Side-chain edits to a minibinder against notothenioid interleukin-4

The target, interleukin-4 from a notothenioid fish, possibly only one domain of the protein: MKNFNTQYLMVLMMIEMVYSAPHSKNLMKQIREETVNLLESKNMILHMFVPMTTITDCPRNVFCLAEKALKMPNNTEFLNFTDKLARQLSQYNQNHSFPCTLNTNEKIKLVKLLKDLKDCADKMCNLQ

The starting design, a 64-residue minibinder: MIKEPLSEKEKDYLDIYLESLENKGKPFTEKSEKKFKEFLKWYRKNPDKDPNEIQMKAMKIFNR

Folding the sequences together gives this model.
Amino acid sequence: MKNFNTQYLMVLMMIEMVYSAPHSKNLMKQIREETVNLLESKNMILHMFVPMTTITDCPRNVFCLAEKALKMPNNTEFLNFTDKLARQLSQYNQNHSFPCTLNTNEKIKLVKLLKDLKDCADKMCNLQ
Amino acid sequence: MIKEPLSEKEKDYLDIYLESLENKGKPFTEKSEKKFKEFLKWYRKNPDKDPNEIQMKAMKIFNR
């Protein structure tokens, strides 16, 4: 029993190590896929505005900024449309976040945010 | 066909509607024209509404 329990725990630890490493990469792929899915939906919600600036050079806090921007509109249909992406970003940011402050003085269309976010997610996926 | 003059913002909403119809593979018809005119009447009474509220109203009318 002791030897079996020790082997079982070692296997569980190895599984957790493997799962944790690819889990972060898999989550970024999920974020990229959902961003593409929303863009390809061609939904008229893509013309709604979020309090965000155009993203350039993919700052390290871009996913923190995106999560906050997607949660800001006080509109149920907007929030339902973006819910899956916002939850994926929240999960990513819990373990990989840099602090961010959203500048609410500027607004862009959701479609622009999603295009910029896709570009940044592509870069992250290509880096591993 | 929309014959009345449109402001730049009103043209933007027409373009959004035309894009939506194209994405659905639907032509611009007399029914589509009536829907846009209904939206335009509402918009002209509510020009100071938040842009997101205006977009939601447009979606409600266009997608009926």
């Amino acid at each position: 029993m002791k030897n079996f329990n020790t082997q079982y725990l070692m296997v569980l630890m190895m599984i957790e190590m493997v799962y944790s490493a690819p889990h972060s990469k898999n989550l970024m792929k999920q974020i990229r896929e959902e961003t593409v899915n929303l863009l390809e939906s061609k939904n008229m919600i893509l013309h709604m505005f979020v309090p965000m600036t155009t993203i350039t050079d993919c700052p390290r806090n871009v996913f923190c900024l995106a999560e906050k921007a997607l949660k800001m509109p006080n509109n149920t249909e907007f929030l339902n449309f973006t819910d899956k992406l916002a939850r994926q970003l929240s999960q990513y940011n819990q373990n990989h976040s840099f602090p961010c402050t959203l500048n609410t003085n500027e607004k862009i269309k959701l479609v622009k945010l999603l295009k910029d976010l896709k570009d940044c997610a592509d870069k992250m996926c290509n880096l591993q | 066909m929309i014959k009345e003059p449109l402001s730049e913002k009103e043209k933007d909403y027409l373009d959004i509607y035309l894009e939506s119809l194209e994405n659905k593979g639907k032509p611009f018809t007399e029914k589509s024209e009536k829907k846009f005119k209904e939206f335009l009447k509402w918009y002209r009474k509510n020009p100071d509404k938040d842009p997101n509220e205006i977009q939601m109203k447009a979606m409600k009318i266009f997608n009926r």

The site on the target comprised M44, I45, H47 and E77 in helices, F49, K107 and K109 in strands, and K42, M48, P73 and N75 in loops. All structures and binding outcomes described here were computed, and none was measured.

The binder engaged this site with two helices. On helix 1, I16 and E19 met target H47, the latter through a hydrogen bond, while S20 lay against target M44 and N23 against target K42. On helix 3, P51, N52, Q55, M56, M59 and F62 covered a largely nonpolar surface built from target M44, I45, M48 and F49, with M56 also reaching target N75 and E77. Each variant was made from the incumbent, the best design up to that point, and compared with it. Edits always refer to binder residues.

N23A was predicted to leave the stability of the complex about the same. Alanine still touched target K42, as asparagine had, which suggested that the amide contributed little. Binder I16 also gained a contact with target M44. The starting design remained the incumbent.

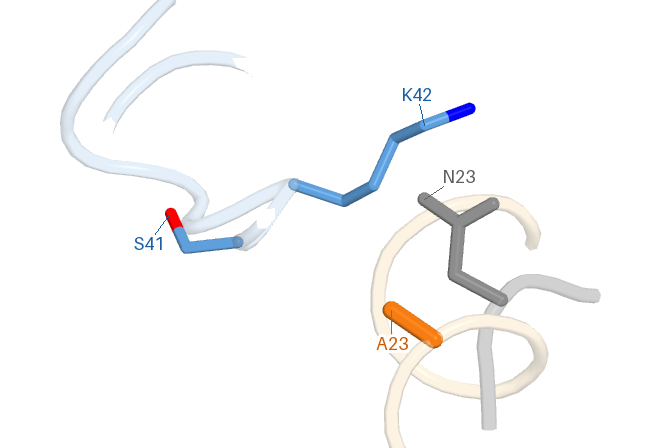
N23A beside target S41 and K42, with the old side chain in gray, the new one in orange and target residues in blue. Dashes in these pictures mark polar contacts in a single prediction; only those that persist from model to model count as bonds in the text.

N23Q was predicted to destabilize the complex and was set aside. Glutamine kept the contact with target K42, and binder I16 again reached target M44. The contacts thus matched those of the alanine variant and did not explain the difference.

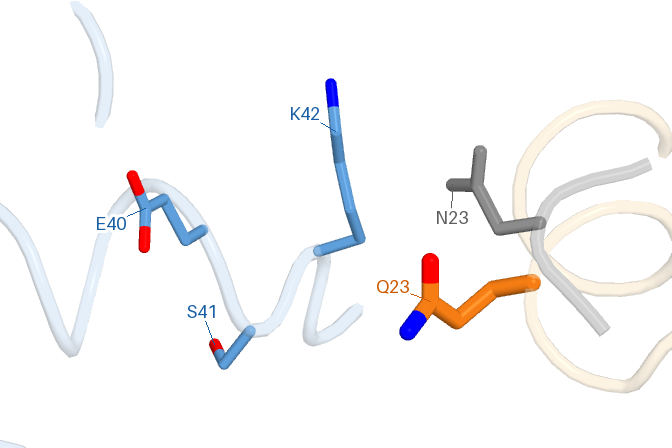
N23Q beside target E40, S41 and K42.

K41E/Q55M/M56I was predicted to stabilize the complex. Binder Q55 had hydrogen-bonded to the backbone of target M44 and rested on target M48. Methionine gave up that bond and packed against both residues, a plausible fit for a flexible, nonpolar side chain. I56 kept its predecessor's contacts with target M48, N75 and E77, and binder I16 added target M44. Position 41, on helix 2, had no lasting contact before or after. No single edit could be credited, and all three were carried forward in the new incumbent.

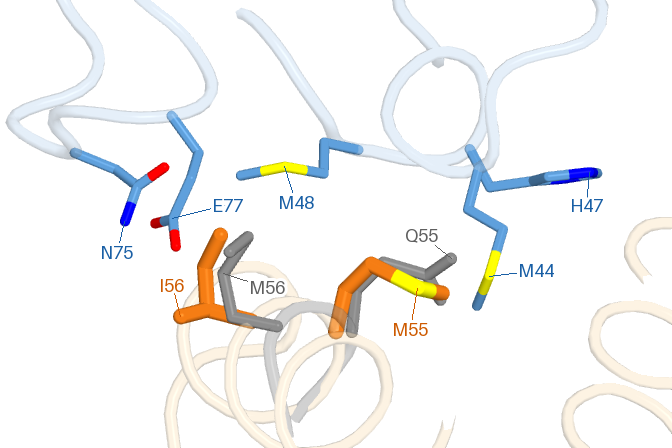
Q55M and M56I among target M44, H47, M48, N75 and E77.

For I16S/N23W/I56L, the prediction was a strongly destabilized complex. The small, polar S16 touched target H47 but no longer M44, and L56 kept target M48 and N75 but lost E77. W23 spread across target K42, N43 and M44, and binder M55 gained target H47. These additions evidently did not compensate, and the incumbent stood.

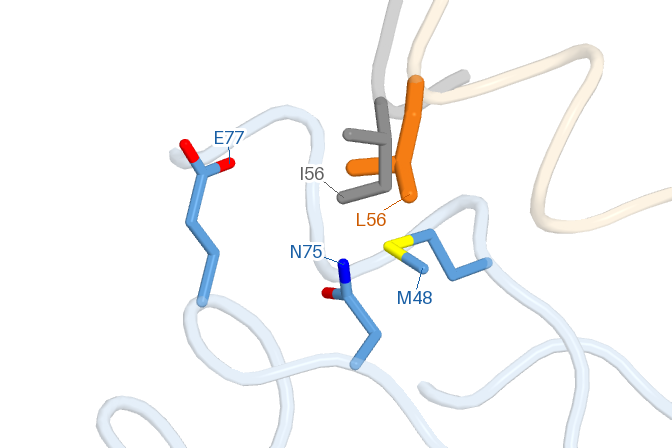
I56L near target M48, N75 and E77.

I16M/N23H/N52D was also predicted to destabilize the complex severely. D52 preserved the asparagine's packing on target M48 and F49 and its hydrogen bond to the F49 backbone. M16 lost target M44, and H23 added a hydrogen bond to the backbone of target S41. Binder E19 traded its hydrogen bond to target H47 for a salt bridge with target K42, while I56 lost target E77. The changes along helix 1 suggested a shifted seating, though the cause could not be assigned to one edit.

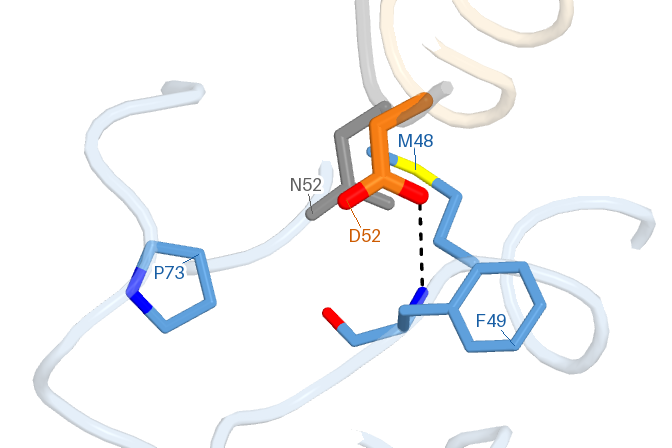
N52D near target M48, F49 and P73.

I16A alone was predicted to destabilize the complex greatly. Alanine retained target H47 but fell short of M44. Once more binder E19 left target H47 for K42, and binder N23 bonded to the backbone of target S41. By inference, the branched, nonpolar isoleucine both covered target M44 and held helix 1 where E19 could reach the histidine.

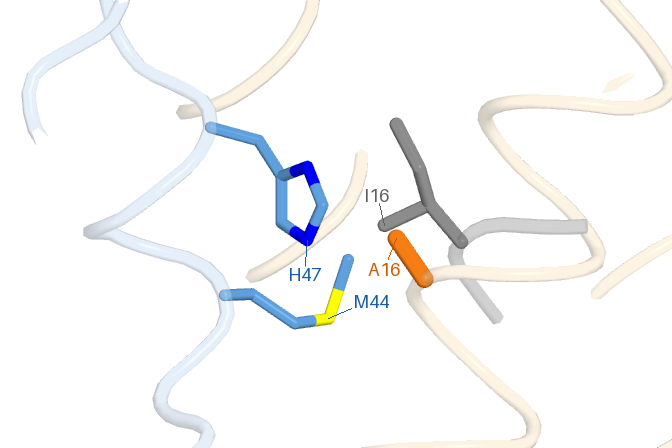
I16A beside target M44 and H47.

With E19G/D50R/M59Q, the complex was predicted to be far less stable, and no binding arrangement could be modelled with confidence. In the incumbent, E19 bonded to target H47, the loop residue D50 formed a salt bridge with target K107, and M59 packed against target M44 and I45. The edits removed the first side chain, reversed the charge of the second and made the third polar. Any of these might have mattered.

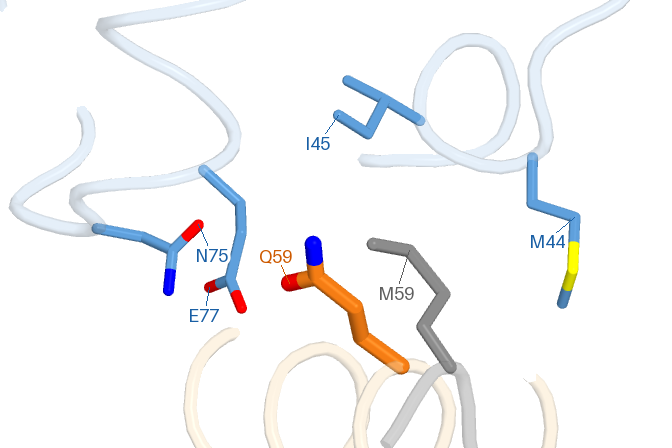
M59Q, laid onto the incumbent's pose, with target M44, I45, N75 and E77.

P51W/I56S/K60N was predicted to destabilize the complex substantially. Tryptophan kept the proline's contact with target F49 and added a hydrogen bond to the backbone of target H47. S56 replaced the isoleucine's packing with a hydrogen bond to target N75, and N60 lost the lysine's marginal contact with target E77. Proline often suits the start of a helix, so replacing it may have carried a structural cost.

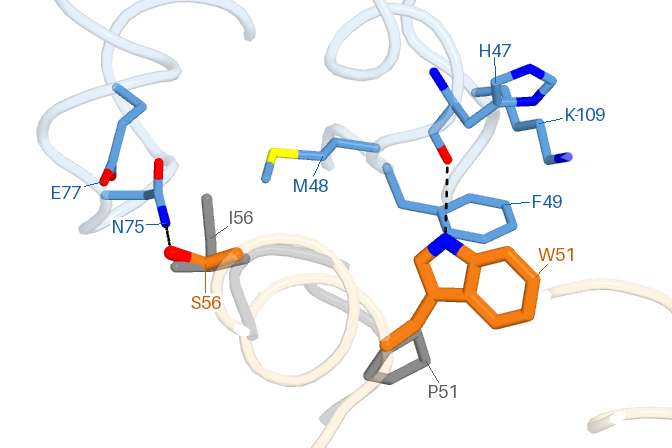
P51W and I56S among target H47, M48, F49, N75, E77 and K109.

A large predicted destabilization followed I16E. Glutamate stayed against target H47 and formed a salt bridge with target K109, but lost M44. Binder E19 and N23 rearranged as they had with alanine, and I56 lost target E77. The new charge pair apparently could not replace the isoleucine's nonpolar fit.

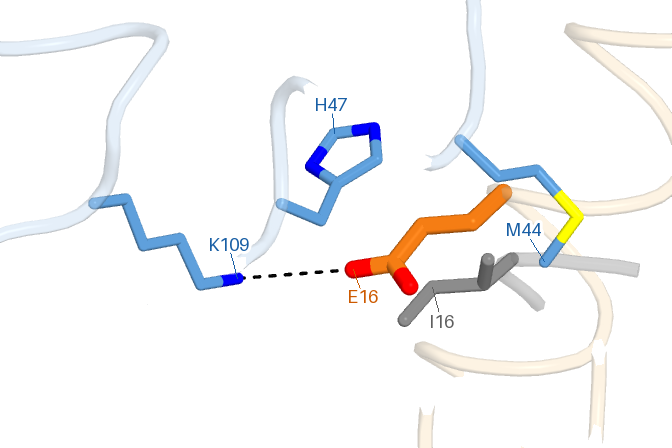
I16E near target M44, H47 and K109.

S20A/I56T/M59Q was predicted to destabilize the complex sharply. A20 still touched target M44, and T56 exchanged the isoleucine's packing for a hydrogen bond to target N75. Q59 abandoned target M44 and I45 to bond with E77. Uncovering that nonpolar pair was a plausible cost, although the edit was not tested alone.

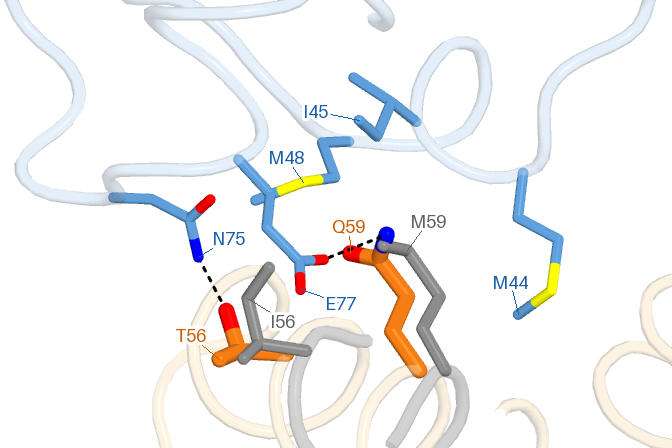
I56T and M59Q among target M44, I45, M48, N75 and E77.

N23E/P51Y/I56T likewise gave a complex predicted to be much less stable. E23 touched target S41 and K42 without forming a salt bridge, and T56 again bonded to target N75. Y51 packed against target H47 and F49 and bonded to the H47 backbone. As with tryptophan, a large aromatic residue at position 51 added contacts within a variant that fared poorly.

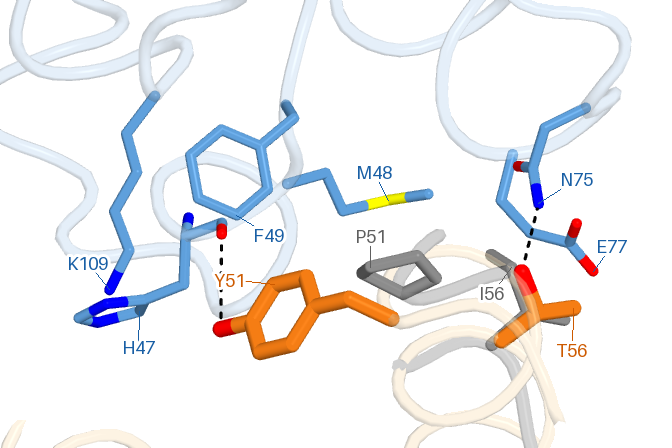
P51Y and I56T among target H47, M48, F49, N75, E77 and K109.

I56S by itself made no appreciable difference to predicted stability, and the incumbent kept its isoleucine. A hydrogen bond to target N75 seemed to offset the lost packing on target M48, N75 and E77, which is reasonable for a partly polar patch. The large loss with P51W/I56S/K60N therefore probably arose from the other two edits or from the combination.

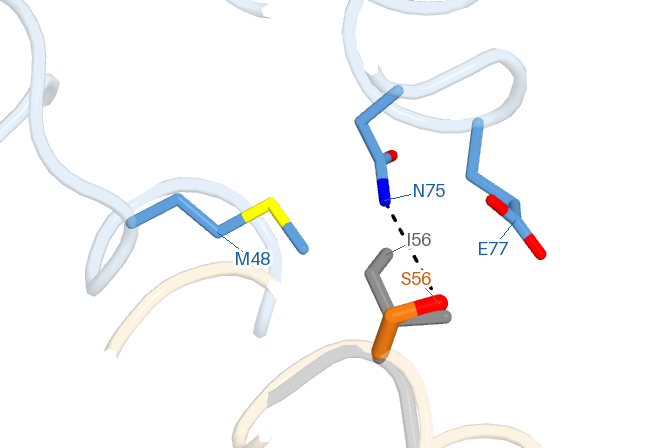
I56S near target M48, N75 and E77.

I16L/N23Q/M59R was predicted to destabilize the complex heavily and yielded no reliable pose. It reshaped the side chain that had covered target M44 and H47, lengthened the one at target K42, and put a charge where methionine had met target M44 and I45. N23Q had been unfavorable alone, but the share of each edit here was unknown.

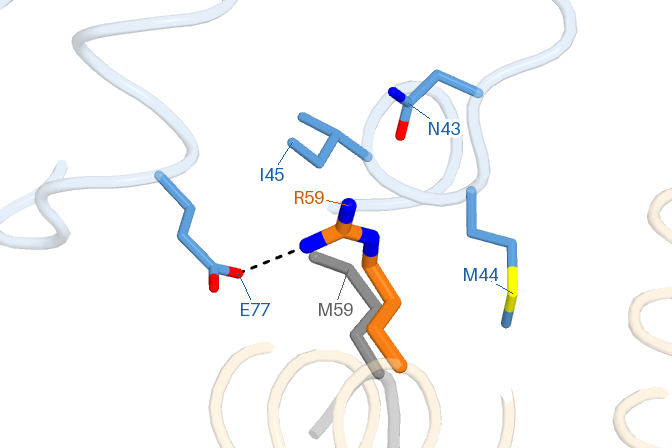
M59R with target N43, M44, I45 and E77.

S20D was predicted to stabilize the complex. Aspartate lay against target M44 just as serine had, with no new hydrogen bond or salt bridge, so the contacts did not account for the gain. The edit was carried forward, and this variant became the incumbent.

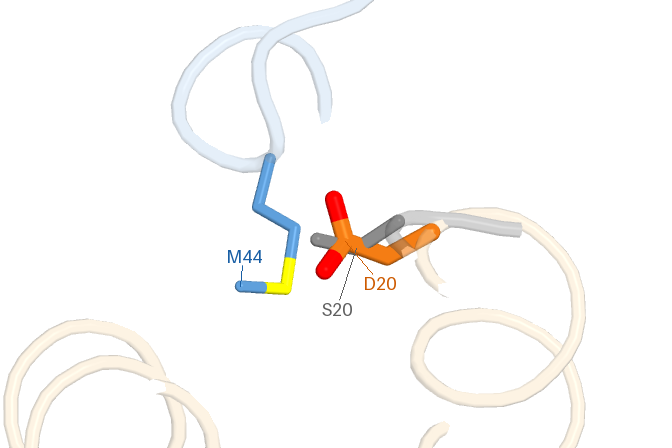
S20D beside target M44.

For I16E/E19D/D20T, the predicted destabilization was large, and the binder could not be placed with confidence. The edits changed three helix 1 residues that had met target M44 or H47. I16E had already been very costly alone and might have sufficed to explain the result.

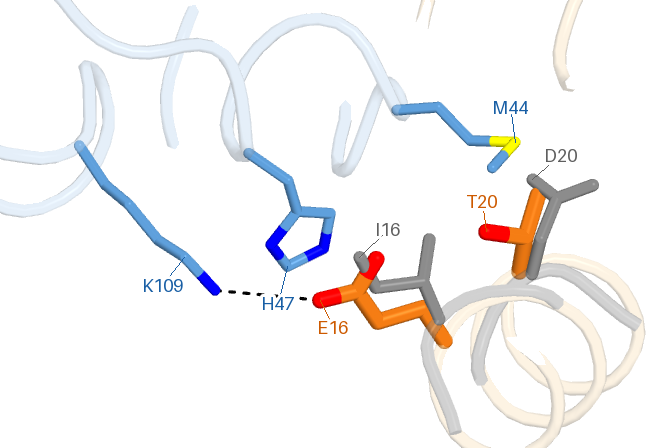
I16E and D20T with target M44, H47 and K109.

E19D/D20G/D50G was predicted to destabilize the complex drastically. The shorter D19 no longer bonded to target H47, G20 lost target M44, and G50 could not pair with target K107. Binder I56 also lost target E77. Besides removing these contacts, the edits placed a glycine in helix 1, which may have loosened it.

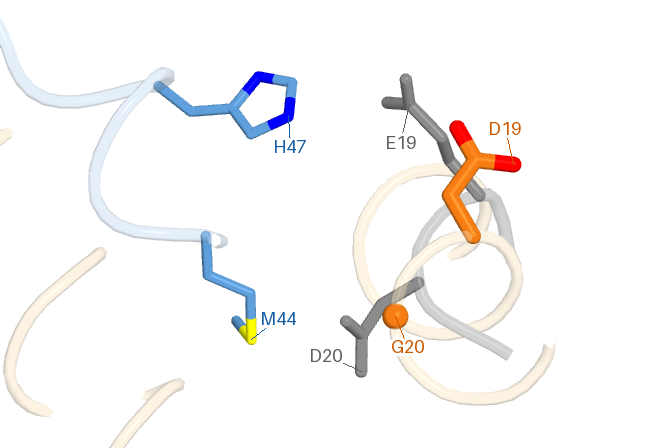
E19D and D20G near target M44 and H47.

N23M was predicted to destabilize the complex. Methionine touched only target K42, as asparagine had, while binder I56 lost target E77. Together with the alanine and glutamine results, this suggested that a longer, flexible side chain at position 23 carried a cost without finding a new partner.

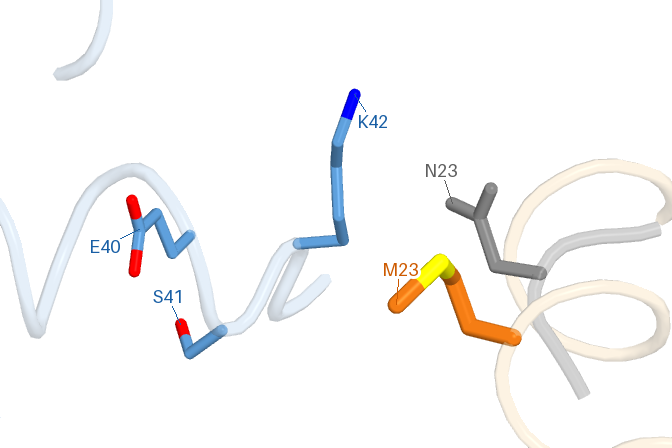
N23M beside target E40, S41 and K42.

E41K/P47K/I56M lowered the predicted stability of the complex and was not kept. Binder positions 41 and 47 had no persistent target contact before or after, and M56 touched target M48, N75 and E77 just as isoleucine had. The contacts offered no explanation. Two edits restored starting residues, but the accompanying loop edit prevented a clean test of them.

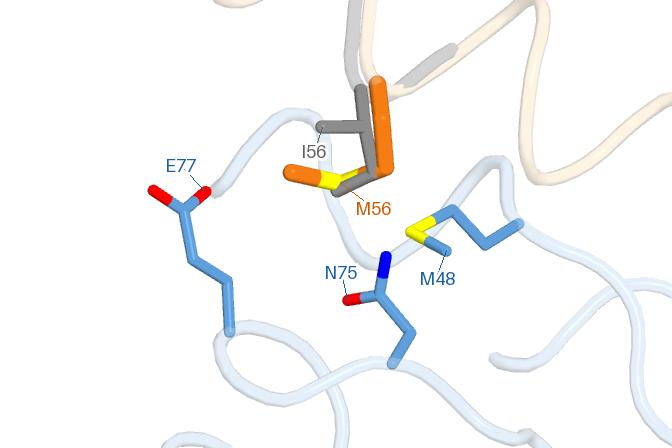
I56M near target M48, N75 and E77.

The best design overall carried S20D/K41E/Q55M/M56I. It was predicted to form a far more stable complex than the starting design, with a confidently modelled interface.

Its sequence was: MIKEPLSEKEKDYLDIYLEDLENKGKPFTEKSEKKFKEFLEWYRKNPDKDPNEIMIKAMKIFNR

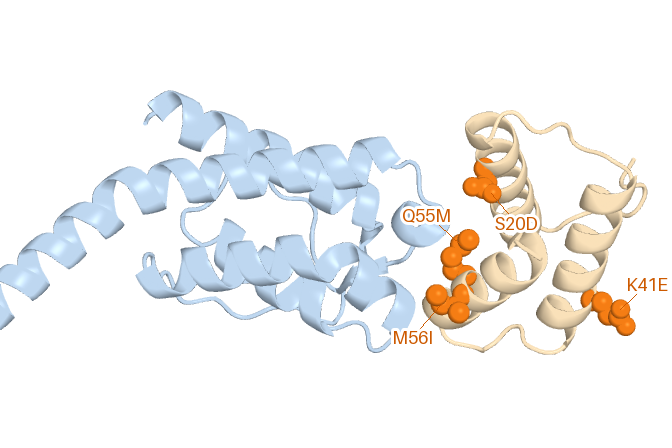
The whole final complex, with the target in pale blue, the binder in pale orange and the side chains that differ from the start as orange spheres.

Against this target, the predictions favored nonpolar cover over target M44, I45 and M48, supplied by binder I16, M55, M59 and F62. The clearest evidence was for isoleucine at 16, where both a small and a charged replacement were very costly. Around this core, the favored design kept E19 bonded to target H47, D50 paired with target K107, P51 against target F49 and N52 bonded to the F49 backbone, although none of these was edited alone. Aspartate was preferred to serine at 20, position 23 accepted asparagine or alanine, and position 56 accepted either isoleucine packing or a serine hydrogen bond.

The predictions disfavored glutamine or methionine at 23 and, on the weaker evidence of combined edits, polar or charged residues at 59, large aromatics at 51 and loss of the acidic contacts at 19 and 50. New hydrogen bonds and salt bridges did not rescue any variant in which position 16 lost its hold on target M44.